Q: What surface does this minibinder cover on its target, cilia- and flagella-associated protein 36 from Chloropicon?

Target: MSGTIIEDVAEFLFEDEAFGNSLETFAKENCGVFTDSDEHKLEYTELYQKYQGLFEEKLESFLSTKNYTSDQFMQACQEAAEKGDEEDMNGAFLNFLLALVDYTTFVQMMKEAAGVE

Starting binder: QKEPEEEIKLFSEELKELKEEEGAKNPPPIIIKIIILILKVFRLYRYIKNNNPDPKEQEKQEKEVFKIIKKALKLIKKIKKKQ

Modelled complex:
Amino acid sequence: MSGTIIEDVAEFLFEDEAFGNSLETFAKENCGVFTDSDEHKLEYTELYQKYQGLFEEKLESFLSTKNYTSDQFMQACQEAAEKGDEEDMNGAFLNFLLALVDYTTFVQMMKEAAGVE
Amino acid sequence: QKEPEEEIKLFSEELKELKEEEGAKNPPPIIIKIIILILKVFRLYRYIKNNNPDPKEQEKQEKEVFKIIKKALKLIKKIKKKQ
Repeated sequence: MSGTIIEDVAEFLFEDEAFGNSLETFAKENCGVFTDSDEHKLEYTELYQKYQGLFEEKLESFLSTKNYTSDQFMQACQEAAEKGDEEDMNGAFLNFLLALVDYTTFVQMMKEAAGVE
Repeated sequence: QKEPEEEIKLFSEELKELKEEEGAKNPPPIIIKIIILILKVFRLYRYIKNNNPDPKEQEKQEKEVFKIIKKALKLIKKIKKKQ
């Protein structure tokens, strides 16, 4: 049943309406250290790690309840990413997850919340 | 609750507004709004898969939802390239 891990993770994330709220709250509470400078402060990395924590602990716990390992999930994501241009929902979900955890996307999101673009 | 066709229209309009705001001189926080929109659209997709008795209508609605997600992801990539 290839793709089942990705679908199960999507269901977990989508059923949690509070997840989007937690992203907004995190941005509002932590955006003050972000400036329009091209320099990446040490605080950016520390906040990025906390940002990853918003869903990594939750995701890891979820995977264990389904008897998946983190390695199995990462393997499924790598296989879907190698398809790259696949026109299906698993590919779209993977592209969304990659955008969500991408450091550059995180920094841009925080700068926008701070009003510095 | 709401019919999938109605929600598809609402999400399409929301994405259109976000595209206009991205092009504005002083845009609001767009990326997190796009992320939340994508979460809502994925939830609608699963509802359609589980609750649509007409296979042809289900396929049509799934394609429309997929297009919204692709456009939203493309908008995120566009915003990232401006930096």

A: A mostly helical face, where target Phe14, Met89, Phe93, Phe96 and Met109 form a hydrophobic patch bordered by acidic residues. The binder covers it with its second and third helices. All structures and outcomes here come from computer prediction, not from experiment. Each mutant is compared with the parent, the best binder so far.

Q: What happens with leucine in place of Phe66, which lies against target Glu87, Asp88, Met89 and Ala92?

A: The modelled interface improves, and this becomes the parent. Leucine keeps Asp88 and Met89, so a smaller hydrophobic group may fit this acidic edge more comfortably.

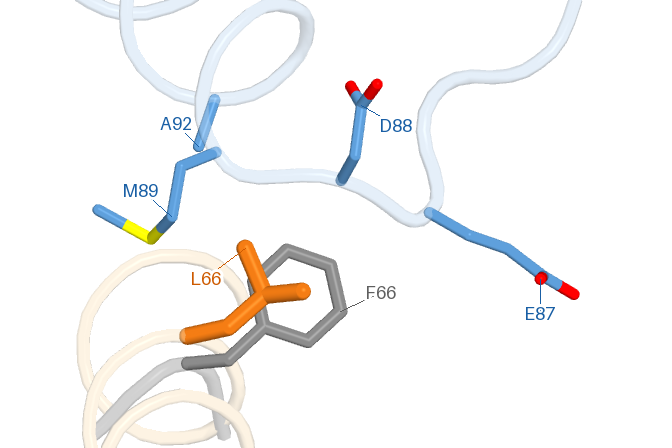
Leucine in place of Phe66 near Glu87, Asp88, Met89 and Ala92, with the old side chain gray, the new orange and target residues blue. Each close-up shows one of several predicted models, with close polar atoms joined by dashes; the text goes by what most predictions agree on, which may be fewer bonds.

Q: And phenylalanine in place of Pro29, a loop residue touching target Glu112, with valine in place of Lys70, which hydrogen-bonds to the target's Glu86 backbone?

A: The predicted effect is positive, and both carry forward. Phe29 reaches target Glu24, Lys28 and Ala113, while Val70 rests on Glu86. The ring's wider coverage may explain it, though neither mutation is isolated.

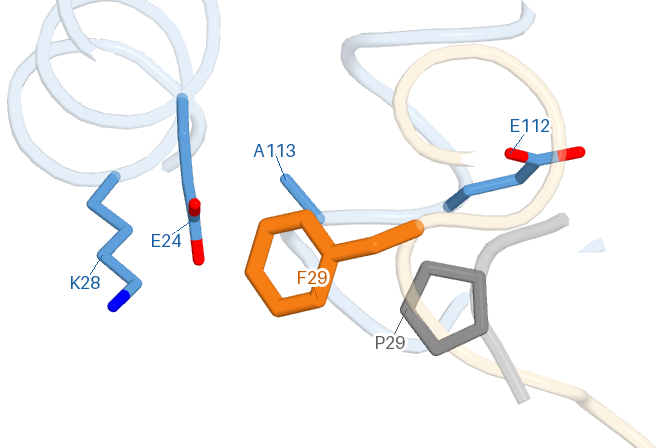
Phenylalanine in place of Pro29, with target Glu24, Lys28, Glu112 and Ala113.

Q: What about methionine in place of that Phe29, and valine in place of Arg43, which hydrogen-bonds to the target's Phe14 backbone?

A: This mutant ranks far lower. Met29 lets go of target Glu24, and Val43 touches Phe14 without the hydrogen bond. Either loss could matter.

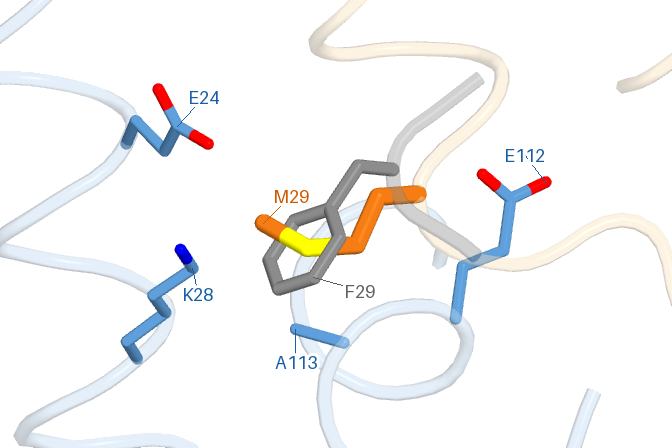
Methionine in place of Phe29, with target Glu24, Lys28, Glu112 and Ala113.

Q: Suppose we put valine in place of Ile35, isoleucine in place of Leu66, phenylalanine in place of Ile79 and aspartate in place of Lys80. On the target, Ile35 touches Leu23, Phe96 and Leu100; Leu66 touches Glu87, Asp88 and Met89; Ile79 touches Gln108; and Lys80 pairs with Asp102.

A: The combination is expected to hurt. Val35 loses Leu23, Ile66 loses Asp88, and Phe79 only grazes the target. Asp80 turns a salt bridge into like charges side by side, a plausible contributor.

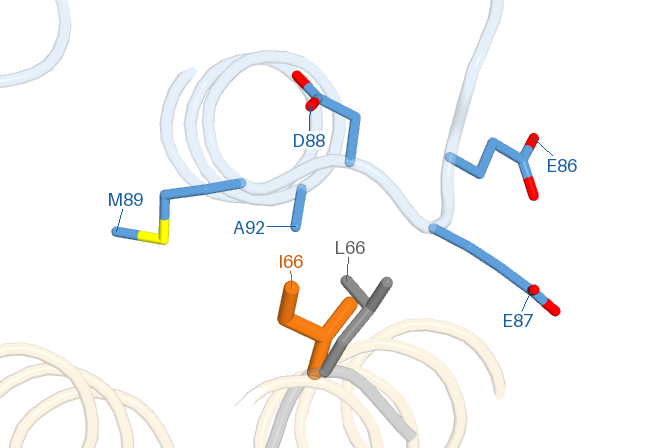
Isoleucine in place of Leu66, with target Glu87, Asp88, Met89 and Ala92.

Q: How about leucine in place of Ile36, on target Gly20, and asparagine in place of Gln83, hydrogen-bonded to target Gln108?

A: The ranking barely moves, so the parent stays. Leu36 still covers Gly20, and Asn83 touches Gln108 without the bond, which seems dispensable.

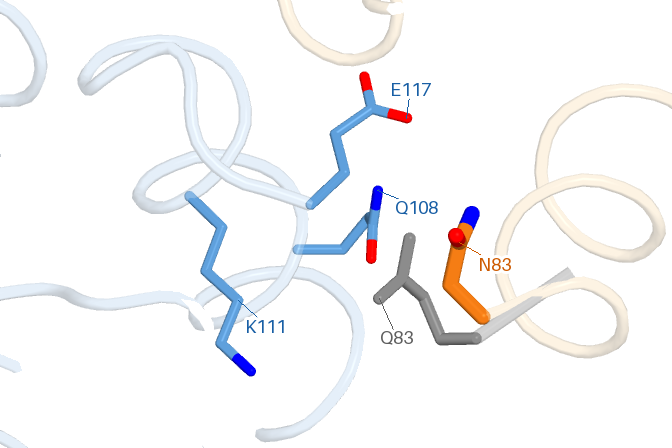
Asparagine in place of Gln83, with target Gln108, Lys111 and Glu117.

Q: Take tyrosine in place of Phe29, phenylalanine in place of Ile38, leucine in place of Phe42 and tyrosine in place of Arg43. Phe29 and Arg43 sit as before, Ile38 touches target Phe96, and Phe42 nestles among target Phe14, Met89, Phe93 and Phe96.

A: The modelled interface deteriorates sharply. The binder has no reliable placement, so there are no contacts to single out a cause.

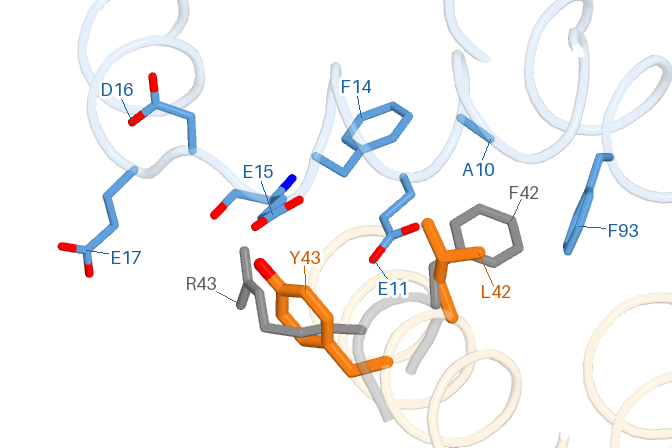
Leucine in place of Phe42 and tyrosine in place of Arg43, with target Phe14, Glu15, Glu17 and Phe93.

Q: What of phenylalanine in place of Leu39, which meets target Phe14 and Phe96?

A: The predicted effect is strongly negative. The ring adds target Gly20 and Leu23, but binder Ile36 and Ile35 lose those same partners, and Phe29 loses Glu24. The extra bulk probably props the helix away from the surface.

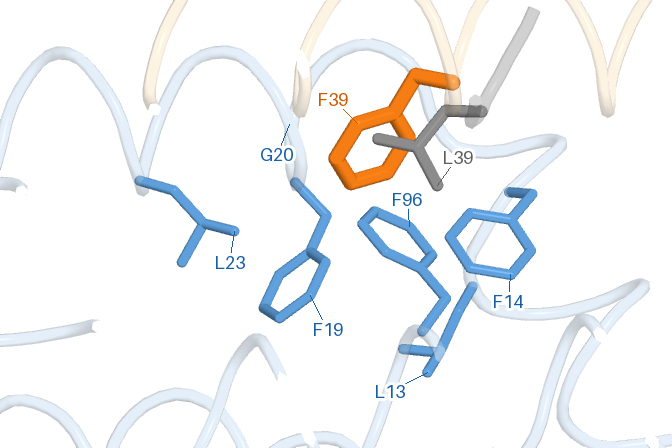
Phenylalanine in place of Leu39, with target Phe14, Gly20, Leu23 and Phe96.

Q: And arginine in place of Val70, beside target Glu86?

A: It ranks about level, and valine stays. Arginine forms a salt bridge with target Glu87, but exposed ion pairs often gain little, because water competes for both charges.

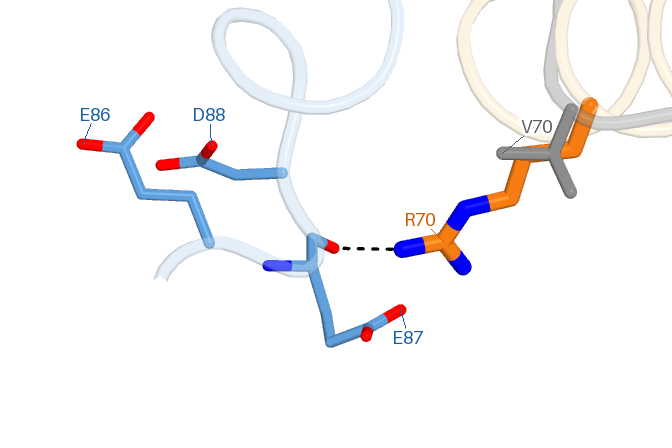
Arginine in place of Val70, with target Glu86, Glu87 and Asp88.

Q: What does leucine in place of Phe42 do alone, in that hydrophobic patch?

A: The prediction is essentially unchanged, and phenylalanine stays. Leucine loses target Met89 but keeps Phe14, Phe93 and Phe96, so a nonpolar side chain apparently suffices without being aromatic.

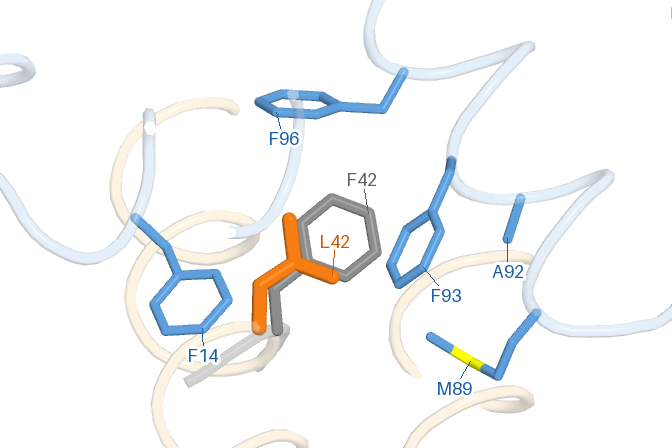
Leucine in place of Phe42, with target Phe14, Met89, Phe93 and Phe96.

Q: Consider glutamine in place of Ile30, whose backbone hydrogen-bonds to target Glu112.

A: The predicted effect is neutral, leaving the parent as it is. The bond survives, presumably because it needs only the main chain.

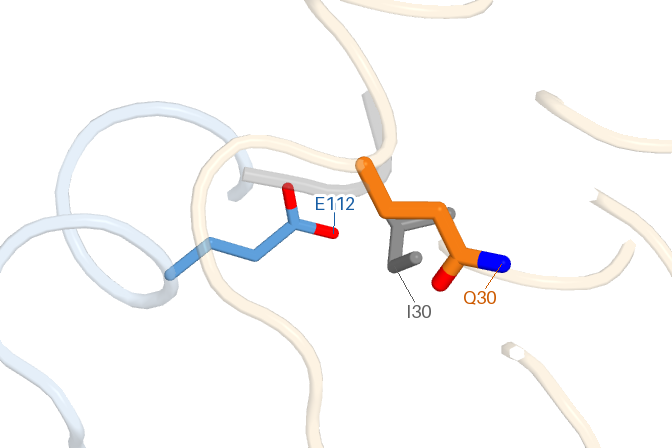
Glutamine in place of Ile30, with target Glu112.

Q: What about histidine in place of Phe29, glutamine in place of Arg43, tyrosine in place of Lys49 and serine in place of Leu73? Besides the contacts described for the first two, Lys49 pairs with target Glu7, and Leu73 covers target Asn95 and Phe96.

A: Together they are expected to hurt badly. No dependable arrangement emerges. Removing positive charges and hydrophobic cover at once may be too much, but the blame cannot be divided.

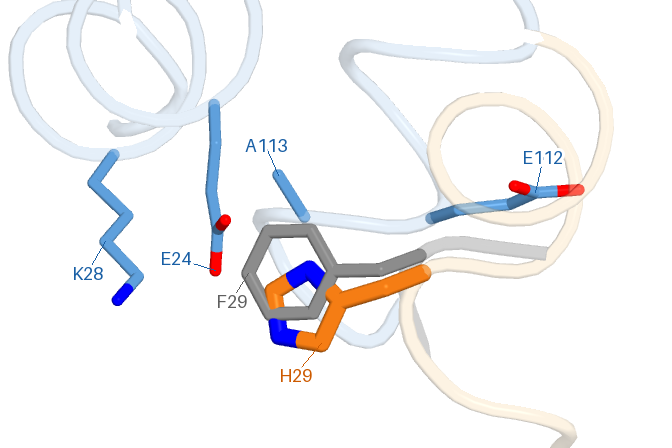
Histidine in place of Phe29, overlaid on the parent's pose, with target Glu24, Lys28, Glu112 and Ala113.

Q: Now threonine in place of Ile35, tryptophan in place of Phe42, glutamine in place of Arg43 and phenylalanine in place of Tyr45? These sit on target Leu23, Phe96 and Leu100, the central patch, Phe14 and Met89, respectively.

A: The mutant ranks much lower, and its position on the target is uncertain. A polar threonine or bulky tryptophan could disturb the hydrophobic core, although Arg43 is also gone.

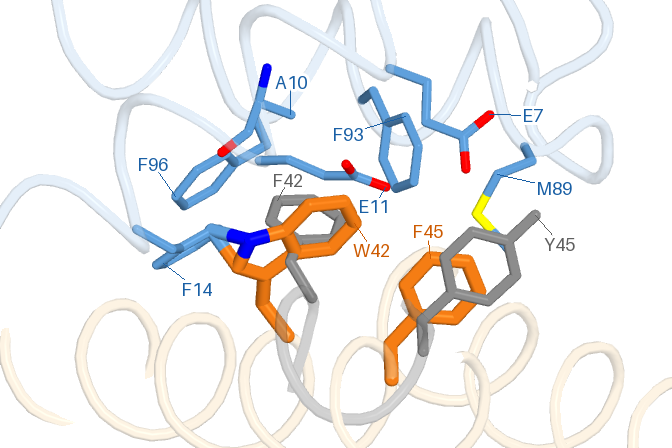
Tryptophan in place of Phe42 and phenylalanine in place of Tyr45, with target Phe14, Met89, Phe93 and Phe96.

Q: And glutamate in place of Arg43, arginine in place of Ile69, phenylalanine in place of Val70 and glutamine in place of Lys80? Their present target partners include Phe14, Met89, Glu86 and Asp102, in that order.

A: The modelled interface deteriorates severely, with no trustworthy placement. Glu43 would bring negative charge to an acidic surface, and Gln80 cannot form a salt bridge, but these explanations remain guesses.

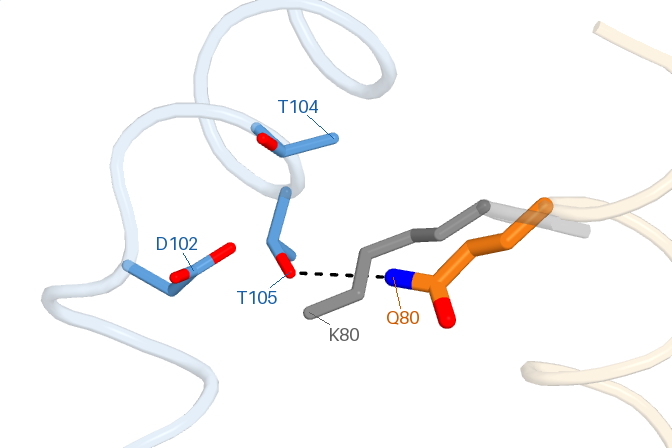
Glutamine in place of Lys80, with target Asp102, Thr104 and Thr105.

Q: How does serine in place of Pro28 fare, where the loop just brushes target Glu112?

A: It ranks lower. Serine brushes Glu112 too, so the contacts do not explain the drop.

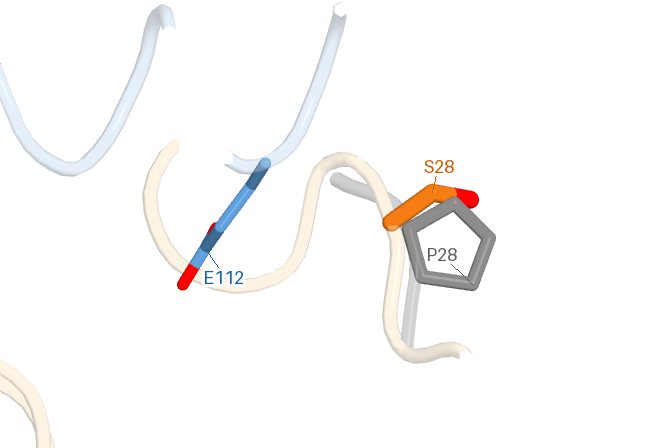
Serine in place of Pro28, with target Glu112.

Q: Take serine in place of Pro27, methionine in place of Ile31, phenylalanine in place of Arg46 and asparagine in place of Gln83. On the target, Pro27 grazes Glu112 and Glu117; Ile31 touches Gln108, Met109 and Glu112; Arg46 pairs with Glu11 and touches Phe14; and Gln83 bonds to Gln108.

A: This set is expected to help, and becomes the parent. Ser27 makes no lasting contact. Met31 adds target Thr105 and keeps the backbone bond to Glu112, Phe46 lies on Ala10 and Glu11, and Asn83 bonds to Gln108 and Glu117. New packing may outweigh the lost salt bridge, but no single mutation can be credited.

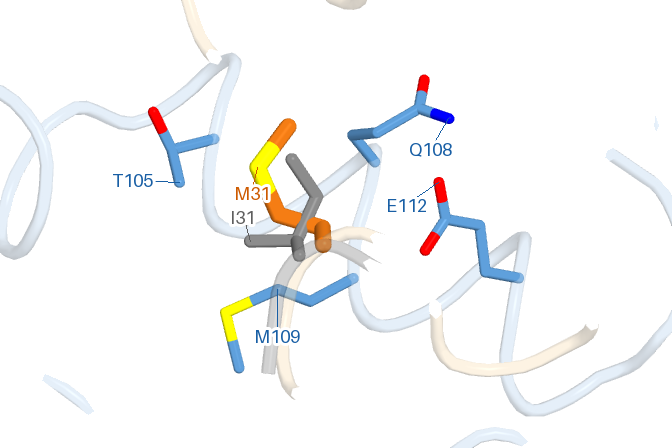
Methionine in place of Ile31, with target Thr105, Gln108, Met109 and Glu112.

Q: What about arginine in place of Lys9, on the first helix, with no stable target contact?

A: No real change is predicted, and lysine stays. Arginine keeps the charge and likewise finds no partner.

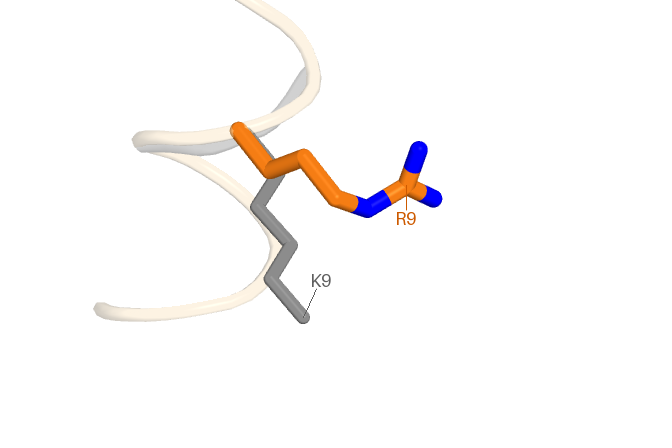
Arginine in place of Lys9, with no target residue close enough to draw.

Q: And alanine in place of Leu39, which now touches target Phe14, Phe19 and Phe96?

A: The modelled interface improves, making this the parent. Alanine keeps Phe14 and Phe19, while binder Ile35 gains Phe19, Ile36 gains Glu24 and Phe46 gains Met89, though some other contacts lapse. A small side chain may let the helix settle closer, consistent with phenylalanine's poor result here.

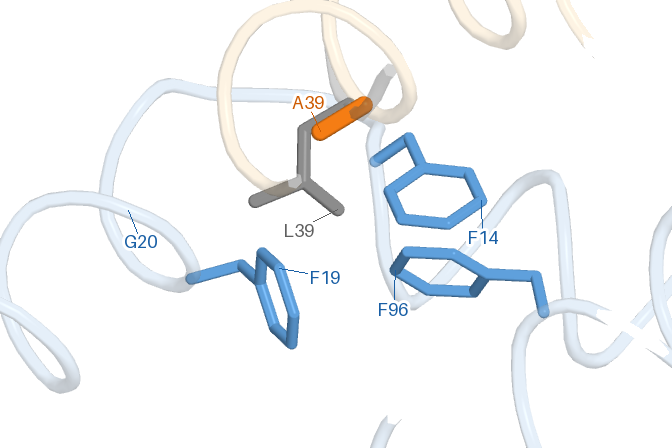
Alanine in place of Leu39, with target Phe14, Phe19, Gly20 and Phe96.

Q: What follows from tyrosine in place of Phe42, whose patch now includes target Ala92, and valine in place of Ile76, which skims target Ala99?

A: The predicted effect is heavily negative. Tyr42 hydrogen-bonds to the target's Phe93 backbone but loses Ala92 and Phe96, while Val76 still skims Ala99. A hydroxyl in this nonpolar pocket is the likelier cause, though it is not isolated.

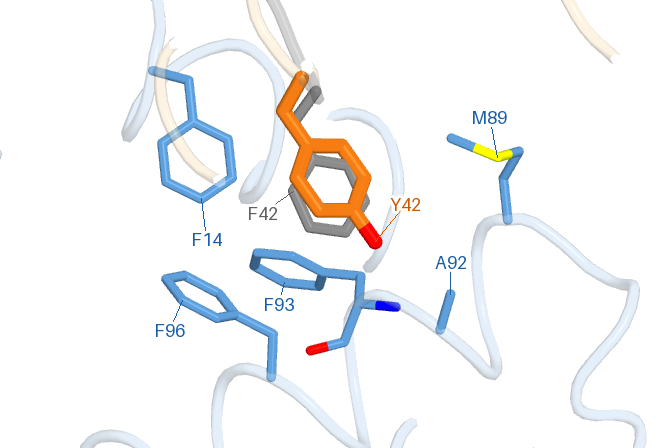
Tyrosine in place of Phe42, with target Phe14, Met89, Ala92, Phe93 and Phe96.

Q: And arginine in place of Pro28, which currently has no steady partner?

A: The ranking holds about even, so proline stays. Arginine bonds to the target's Ala113 backbone and touches Gly115, contacts perhaps too peripheral to matter.

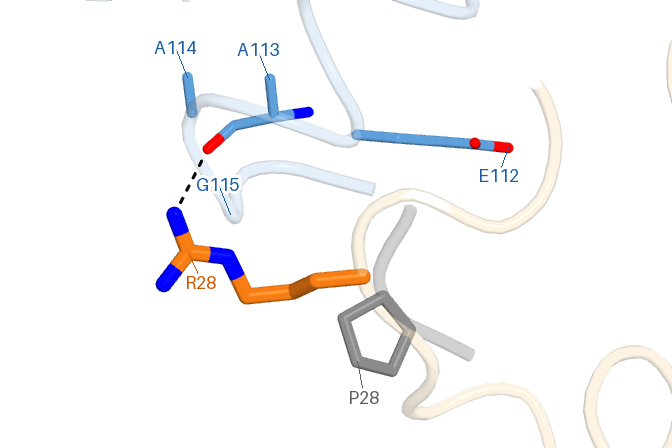
Arginine in place of Pro28, with target Glu112, Ala113 and Gly115.

Q: Which design comes out best?

A: The parent that gained Ala39, which also carries Ser27, Phe29, Met31, Phe46, Leu66, Val70 and Asn83. It ranks far higher than the start, with a confidently predicted interface.

Final binder: QKEPEEEIKLFSEELKELKEEEGAKNSPFIMIKIIILIAKVFRLYFYIKNNNPDPKEQEKQEKEVLKIIVKALKLIKKIKKKN

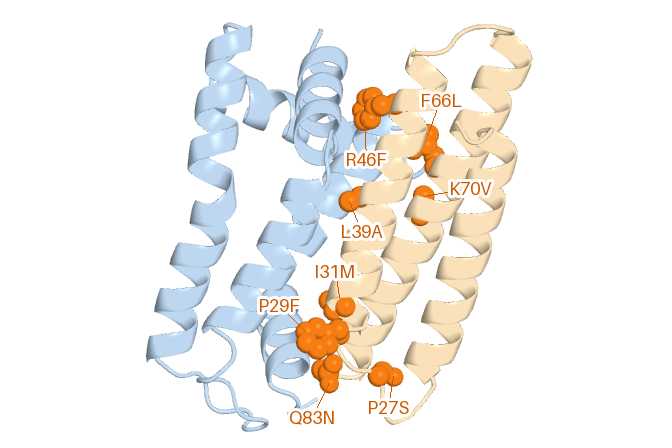
The final complex, target pale blue and binder pale orange, with side chains that differ from the start as orange spheres.

Q: What does this target want from a binder?

A: The predictions favor a close-fitting hydrophobic core: binder Ile35, Ile38 and Leu73 around target Phe96, a small residue at 39, and phenylalanine or leucine at 42. Around it they favor leucine at 66 on target Met89, and the backbone bonds from binder 30 and 31 to Glu112. Phe29, Met31 and Phe46 belong to improved mutants, without individual proof.

At the acidic border, they favor keeping binder Arg43 and Lys80. Every mutant lacking either ranks lower, though always with other mutations present. They disfavor a bulky ring at 39, serine at 28 and probably tyrosine at 42, and give little reward for extra polar contacts at 28 or 70.